# A nanobody against a ribonuclease P protein component

The starting design was a nanobody modelled against strands and the C-terminal region of the ribonuclease P protein component from Candidatus Hydrogenedentes. None of these binders was made or assayed, so all structures and binding effects are predictions.

Target sequence: MTETLRRAVPSPLGFPRSARITRPSDFKRVFEQGRKTVGGNFICYAARGEEGEGSRLGFAVSRKTGNAVARNRTKRRLREYFRLHRAQFLPDTLVVVVARPGCSALSAAECAQELESLFRRGGLLRG

Starting nanobody, numbered sequentially along the chain: QVQLVETGGGLVQAGGSLRLSCATSGFTFKDYGMGWYRQAPGKERELVASINIFGDTKYADSVKGRFTISRDNAKNTISLEMNSLKPDDTAVYYCNILGKDPKGAPNWGQGTQVTVSS

Folding the sequences together gives this model.
């Protein structure tokens, strides 16, 4: 008897599409005009967004970081971090996280710790 | 190697002013948030002022309205203007990057002593 798979539903209050960077022009602006902070397994690019738009978050996980399973795991960890911590980011800020090769070797806790350290070094978090 | 050199401390009477400076090298200064910390005898080091990569500032409640942090990305320096100094401001003052990153976090510098007499 096949049990219905329980699908994780993205939290619309946690990390909705409106809080995501989706347009190529926004990615281009952040990469070209933003400030770069390099960590061990991630790079953070951050730029001022439009006033009143709130923080918008995105990521880039290329094929260089692993196979499809590893890349999807990295993407889930980034989305989970954003879902849990989006309210802590400064308002009106665009943030793009670029995953580096080797990031899939991190545990979930190590990943969260590296991301937090990276954002705090830029002064991008409220607390 | 990251280096941080604090200057500008000294002895000053309560109500007086001092300006601290921090010269940095060994990292891409403009891409890091920076902070001023202080440590009084027998106490833990505490962050008193910070300035992020965009220039936004934050202050501890104990210094808000009296201290002003600024940065100069062309000279790779940060400064702390300290006004209306109180004896409770007596401490060794240090600068450093914000956050913790074992790979990129610098060691602390020597600091600069600020002594505020009543």
């Amino acid at each position: 008897m096949t049990e219905t798979l329980r699908r994780a539903v993205p939290s619309p209050l946690g990390f909705p599409r409106s809080a995501r960077i989706t347009r190529p022009s926004d990615f281009k602006r952040v990469f070209e005009q933003g400030r770069k902070t390099v960590g061990g397994n991630f790079i953070c690019y951050a730029a001022r967004g439009e006033e009143g738009e709130g923080s918008r978050l995105g990521f880039a996980v290329s094929r260089k970081t692993g196979n499809a399973v590893a890349r999807n795991r990295t993407k889930r960890r980034l989305r989970e971090y954003f879902r849990l911590h989006r309210a802590q980011f400064l308002p009106d800020t665009l943030v793009v996280v670029v995953a580096r090769p080797g990031c899939s070797a991190l545990s979930a806790a190590e990943c969260a710790q590296e991301l937090e350290s990276l954002f705090r070094r830029g002064g991008l978090l409220r607390g | 190697q990251v280096q941080l050199v604090e200057t500008g401390g000294g002895l000053v009477q309560a109500g007086g002013s001092l300006r601290l400076s921090c010269a940095t090298s060994g990292f891409t200064f403009k891409d890091y948030g920076m902070g001023w910390y202080r440590q009084a005898p027998g106490k833990e080091r505490e962050l008193v002022a910070s300035i992020n990569i965009f220039g936004d500032t934050k202050y501890a409640d104990s210094v808000k309205g009296r201290f002003t942090i600024s940065r100069d990305n062309a000279k790779n320096t940060i400064s702390l203007e300290m006004n209306s100094l109180k004896p409770d401001d007596t401490a060794v003052y240090y600068c450093n990057i914000l956050g913790k990153d074992p790979k990129g976090a610098p060691n602390w510098g020597q600091g600069t002593q600020v002594t505020v007499s009543s």

In the nanobody's CDR1, Asp31 lay against target Lys36 and made a backbone hydrogen bond to Thr37, while Lys30 sat near the like charge of target Arg35. Binder Tyr32 rested on target Arg121, whose backbone was hydrogen-bonded to that of binder Gly33.

In CDR2, Asn52, Ile53 and Lys58 formed hydrogen bonds to the target's backbone between Gly122 and Arg126. Binder Phe54 covered target Ala46, Ala47, Arg48, Thr93 and Leu124, and binder Asp56 formed a salt bridge with Arg48.

## The CDR loops along the strands and C-terminal region

Mutant 1, Asp31Asn/Tyr32Ala/Phe54Leu, was predicted to improve binding over the start. Asn31 dropped a negative charge but kept the contacts with target Lys36 and Thr37, and the small Ala32 only grazed target Arg121. Leu54 gave up target Thr93 and Leu124, settling against Arg35, Ala46 and Ala47 with a backbone hydrogen bond to Arg48. This comparison could not separate the three mutations, and all were carried forward.

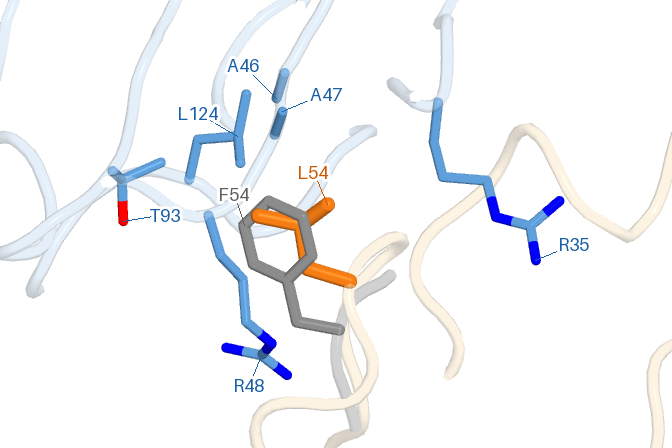
Phe54Leu, with the old side chain gray, the new one orange, and target Arg35, Ala46, Ala47, Arg48, Thr93 and Leu124 blue. The close-ups each come from a single predicted structure, whose polar contacts are dashed; the description keeps to bonds found in a majority of the models.

Mutant 2, Asn31Gln/Asn52Tyr/Leu98His, was strongly disfavored by the calculation relative to the best design so far. It had no reliable placement on the target, so its new contacts could not be read. Asn52 had hydrogen-bonded to the backbone of target Gly123, and a bulky ring may not have fitted there, though the other mutations could also have contributed.

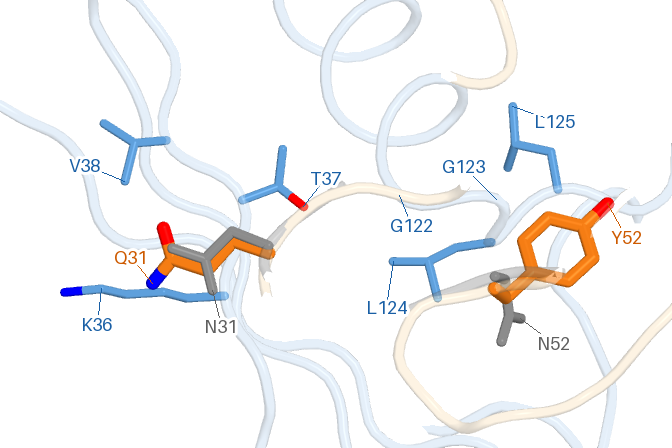
Asn31Gln and Asn52Tyr laid onto the earlier design's pose, near target Lys36, Thr37 and Gly122 to Leu125.

Leu98Gly, alone in mutant 3, was predicted to impair binding severely. This CDR3 leucine had only brushed target Arg120, Arg121 and Gly123, yet without it the pose became uncertain. Such light contacts did not explain the loss. Glycine removes the side chain and frees the backbone, so the loop may have lost its shape.

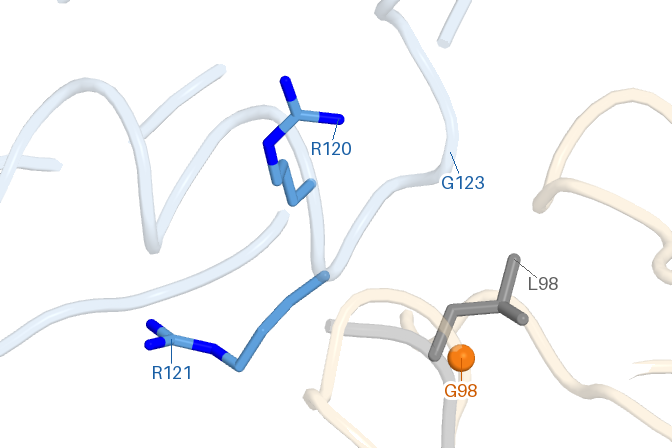
Leu98Gly laid onto the earlier design's pose, beside target Arg120, Arg121 and Gly123.

## CDR2 and the surface around target Arg48

The calculation strongly disfavored mutant 4, Asp56Tyr/Lys100Phe. No dependable complex emerged. Tyrosine removed the carboxylate that had paired with target Arg48, whereas binder Lys100 had made no lasting contact. The missing salt bridge was therefore a plausible cause, although it was not isolated.

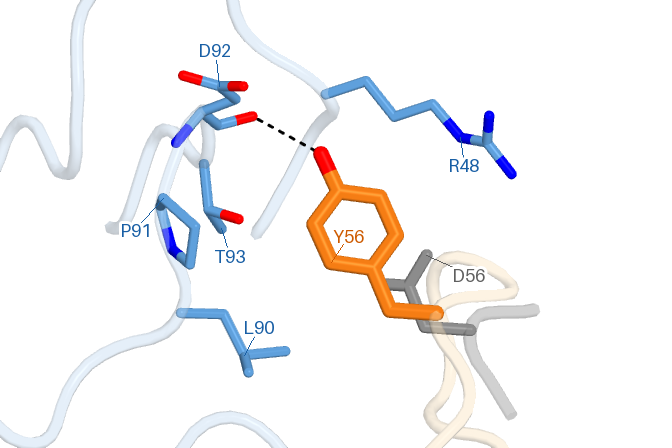
Asp56Tyr with target Arg48 and Leu90 to Thr93.

For mutant 5, Leu54Trp, the prediction was greatly impaired binding. Leucine had fitted against target Arg35, Ala46 and Ala47, but with tryptophan the nanobody could not be placed with confidence. The rigid indole may have been too large for that surface.

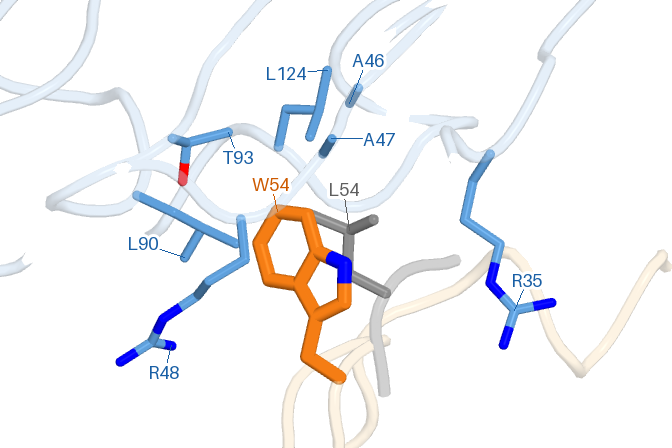
Leu54Trp among target Arg35, Ala46 to Arg48, Leu90, Thr93 and Leu124.

Mutant 6 combined Leu54Phe/Lys100Arg/Asp101Leu and was heavily disfavored. Its binding mode was unresolved. Of the replaced residues, only Leu54 had touched the target steadily, but the CDR3 mutations could have acted through loop shape or charge.

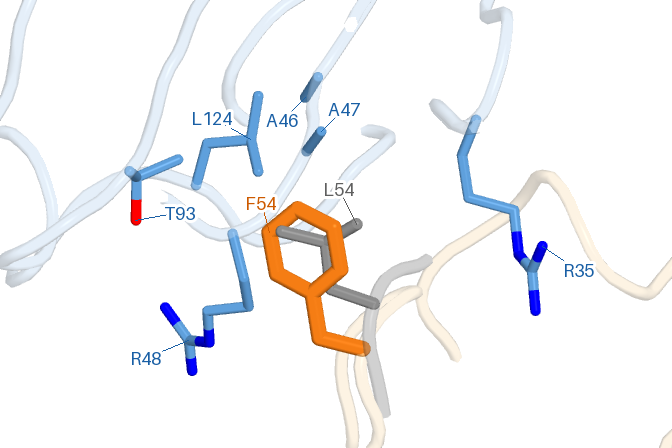
Leu54Phe in mutant 6, with target Arg35, Ala46 to Arg48, Thr93 and Leu124.

Mutant 7 carried Leu54Phe by itself and was predicted to impair binding sharply. The ring lay against target Ala46, Ala47, Arg48, Thr93 and Leu124 and kept the backbone hydrogen bond to Arg48. It no longer packed against target Arg35, to which binder Lys30 gained a backbone hydrogen bond. This reversal isolated a preference for leucine in this background. Its branched side chain may have suited the aliphatic stem of Arg35, although the contacts alone did not account for so large a difference.

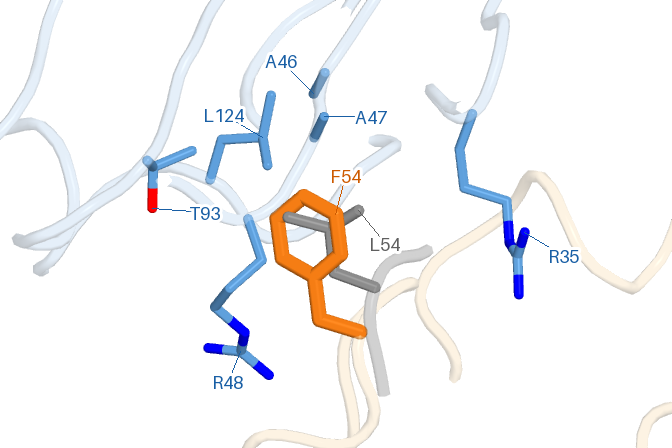
Leu54Phe in mutant 7, facing target Arg35, Ala46 to Arg48, Thr93 and Leu124.

Ala32Val/Leu54Gln/Gly99Ile, mutant 8, was disfavored by a wide margin. It gave no trustworthy pose. Glutamine put a polar amide where leucine had met the target's alanines, while branched side chains replaced small residues that had skimmed target Arg121 and Arg120. Either polarity or crowding could have been responsible.

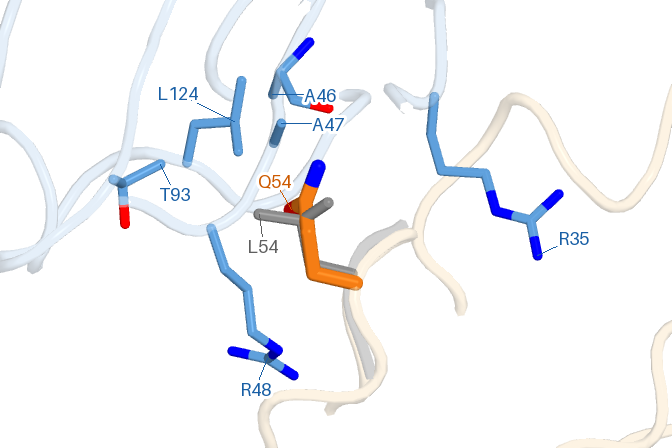
Leu54Gln laid onto the earlier design's pose, with target Arg35, Ala46 to Arg48, Thr93 and Leu124.

Mutant 9, Leu54Phe/Pro106Asp, was predicted to impair binding. Phenylalanine again traded packing against target Arg35 for Arg48, Thr93 and Leu124, this time without the hydrogen bond to Arg48. Binder Lys30 again gained a backbone hydrogen bond to Arg35. Neither residue at binder position 106 held a steady contact, so the interface did not explain why the penalty was milder than for Leu54Phe alone.

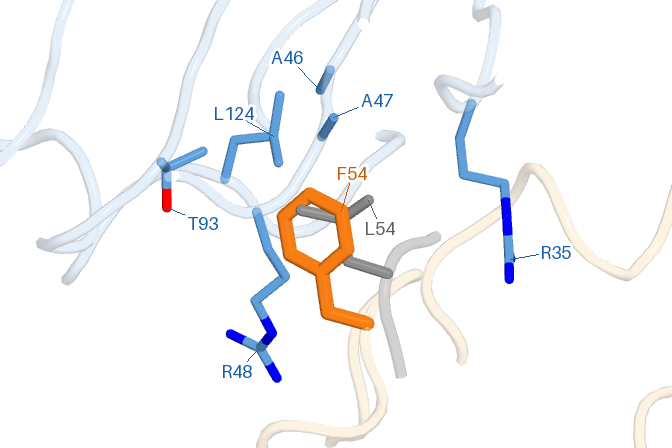
Leu54Phe in mutant 9, beside target Arg35, Ala46 to Arg48, Thr93 and Leu124.

## CDR1 and CDR2 beside target Arg35

Lys30Glu, mutant 10, was favored by the calculation. Lysine had placed a positive charge close to target Arg35. Glutamate made no persistent target contact, which suggested relief of repulsion rather than a new salt bridge. Elsewhere, binder Leu98 came to rest against target Arg121. This became the best design so far, with Glu30 added to the mutations of mutant 1.

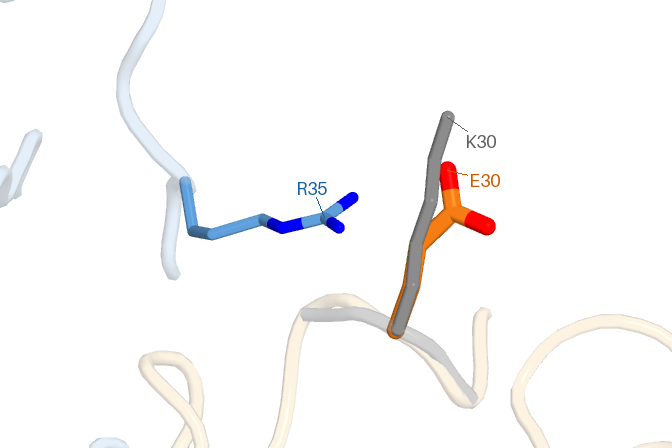
Lys30Glu next to target Arg35.

Mutant 11, Leu54Phe/Gly99Ser/Gly104Ser, was predicted to impair binding greatly. Phe54 again left target Arg35 and reached Thr93 and Leu124, and the backbone hydrogen bond to Arg48 disappeared. Ser99 only grazed target Arg120, and Ser104 had no steady partner. Binder Glu30 now touched Arg35, and binder Lys100 gained packing and a salt bridge with target Glu116, but these additions did not compensate.

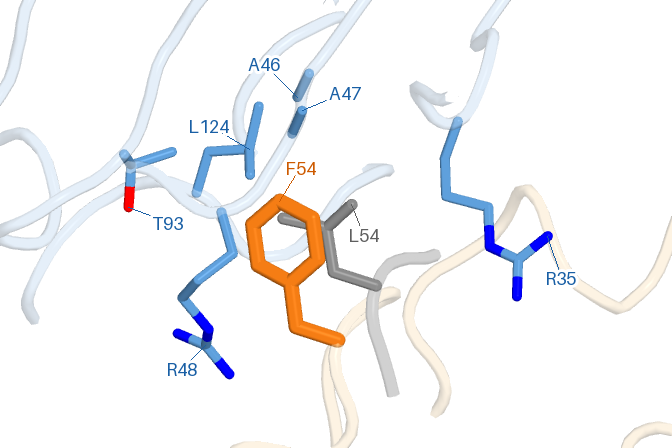
Leu54Phe in mutant 11, near target Arg35, Ala46 to Arg48, Thr93 and Leu124.

In mutant 12, Leu54Tyr/Gly55Tyr was strongly disfavored by the calculation. The model settled on no clear pose. Adjacent aromatic rings had replaced the leucine and a glycine that lightly touched target Arg48, and they may have crowded the surface or strained the CDR2 turn.

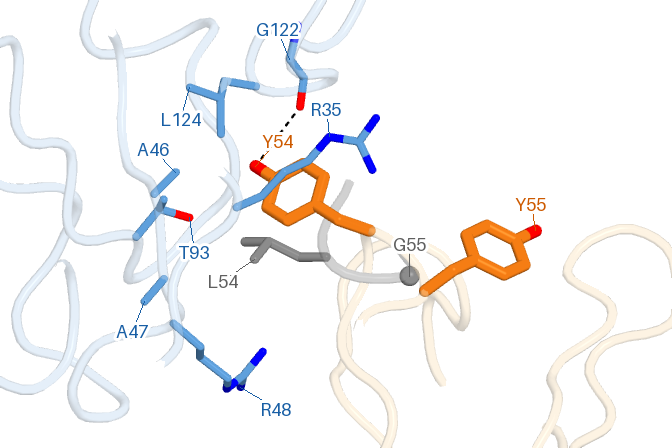
Leu54Tyr and Gly55Tyr with target Arg35, Ala46 to Arg48, Thr93, Gly122 and Leu124.

## Around target Arg121 and the Lys36 strand

Ile53Val/Leu98Ile, mutant 13, was predicted to impair binding. Val53 preserved the packing against target Arg35 and Gly122 and the backbone hydrogen bond to Gly122. Binder Glu30 and Asn31 gained contact with Arg35, as did binder Leu54 with target Arg48. However, Ile98 only brushed target Arg120, Arg121 and Gly123, and binder Ile97 also lost its packing against Arg121. A looser CDR3 fit may have outweighed the gains, though the shorter valine could have contributed.

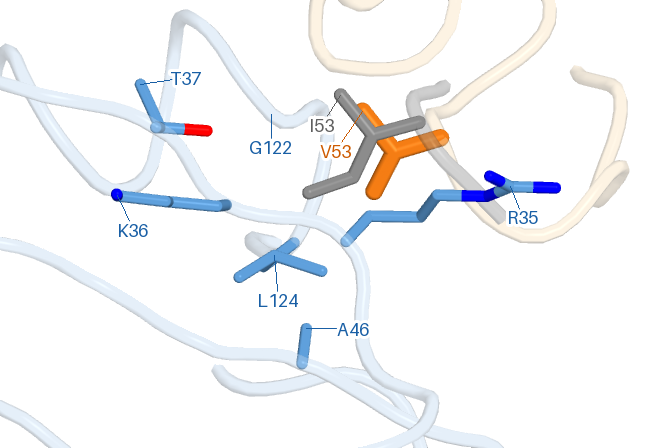
Ile53Val with target Arg35 to Thr37, Ala46, Gly122 and Leu124.

The calculation heavily disfavored Leu98Arg, mutant 14. Leucine's packing against target Arg121 gave way to glancing contacts with Arg120, Arg121, Gly123 and Gly127. A positive charge was probably unwelcome beside these arginines, and any support that leucine gave the loop may also have been lost.

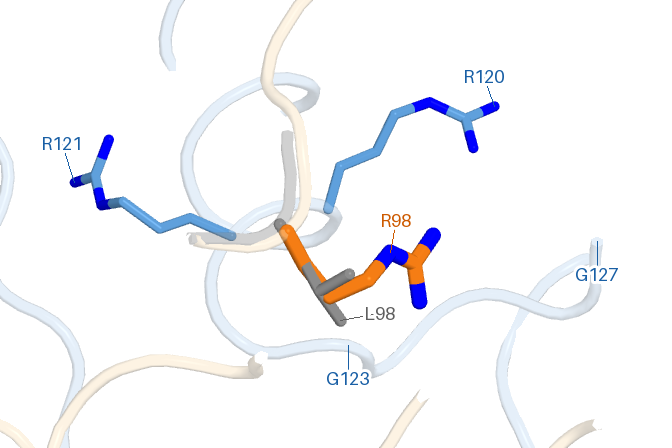
Leu98Arg near target Arg120, Arg121, Gly123 and Gly127.

Mutant 15, Asn31Gln/Gly104Ser, was predicted to improve binding, and both mutations were kept. The longer Gln31 still lay against target Lys36 with a backbone hydrogen bond to Thr37. Ser104, like the glycine before it, made no steady contact, and binder Leu98 lost its packing against target Arg121. The contacts did not explain the gain. Each mutation had appeared earlier in a disfavored combination, showing how little a combined result can say about its parts.

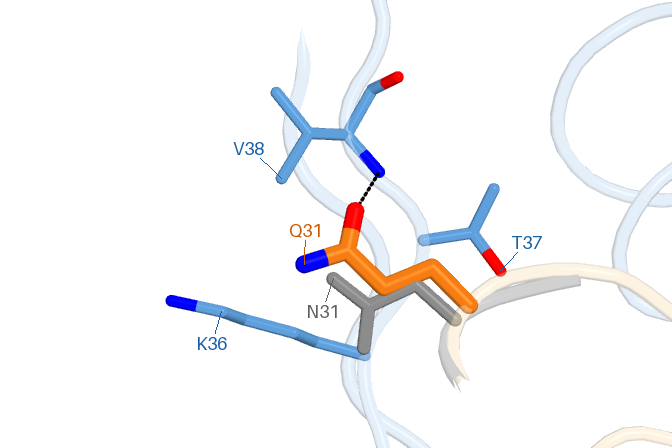
Asn31Gln with target Lys36, Thr37 and Val38.

## The whole interface

Mutant 15 was the best design overall, strongly favored over the start and with a confidently modelled interface. It carried Lys30Glu/Asp31Gln/Tyr32Ala/Phe54Leu/Gly104Ser.

Final nanobody: QVQLVETGGGLVQAGGSLRLSCATSGFTFEQAGMGWYRQAPGKERELVASINILGDTKYADSVKGRFTISRDNAKNTISLEMNSLKPDDTAVYYCNILGKDPKSAPNWGQGTQVTVSS

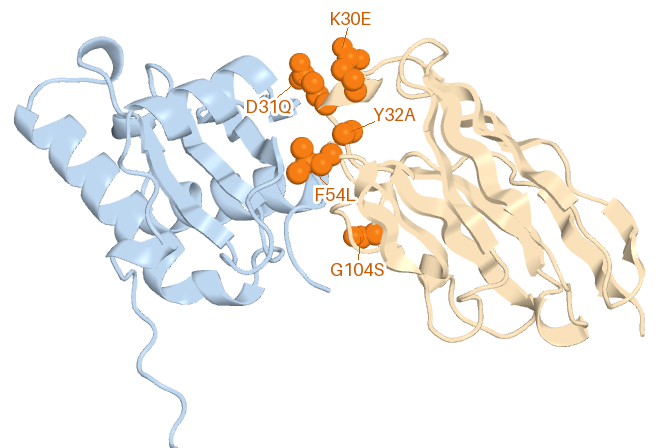
The final complex, with the target pale blue, the binder pale orange and side chains that differ from the start as orange spheres.

The predictions favored a binder that held the target's backbone, through Gly33 to target Arg121, the aliphatic Ile53 to Gly122, and the compact, polar Asn52 to Gly123. Around these hydrogen bonds, the favored design placed a neutral amide, Gln31, against target Lys36 and Thr37, and an acidic Asp56 opposite target Arg48. Aliphatic side chains supplied further packing, with Leu54 on target Arg35, Ala46 and Ala47, and Ile97 on target Arg121.

The clearest preferences came from single mutations: leucine over phenylalanine or tryptophan at binder position 54, leucine over glycine or arginine at 98, and glutamate over lysine at 30. Replacements of Asn52, Ile53 and Asp56 were disfavored too, but were tried only in combinations. Overall, the predictions favored preserving the backbone hydrogen bonds and the Arg48 salt bridge, while avoiding aromatic bulk at position 54 and positive charges at 30 and 98, close to the target's arginines.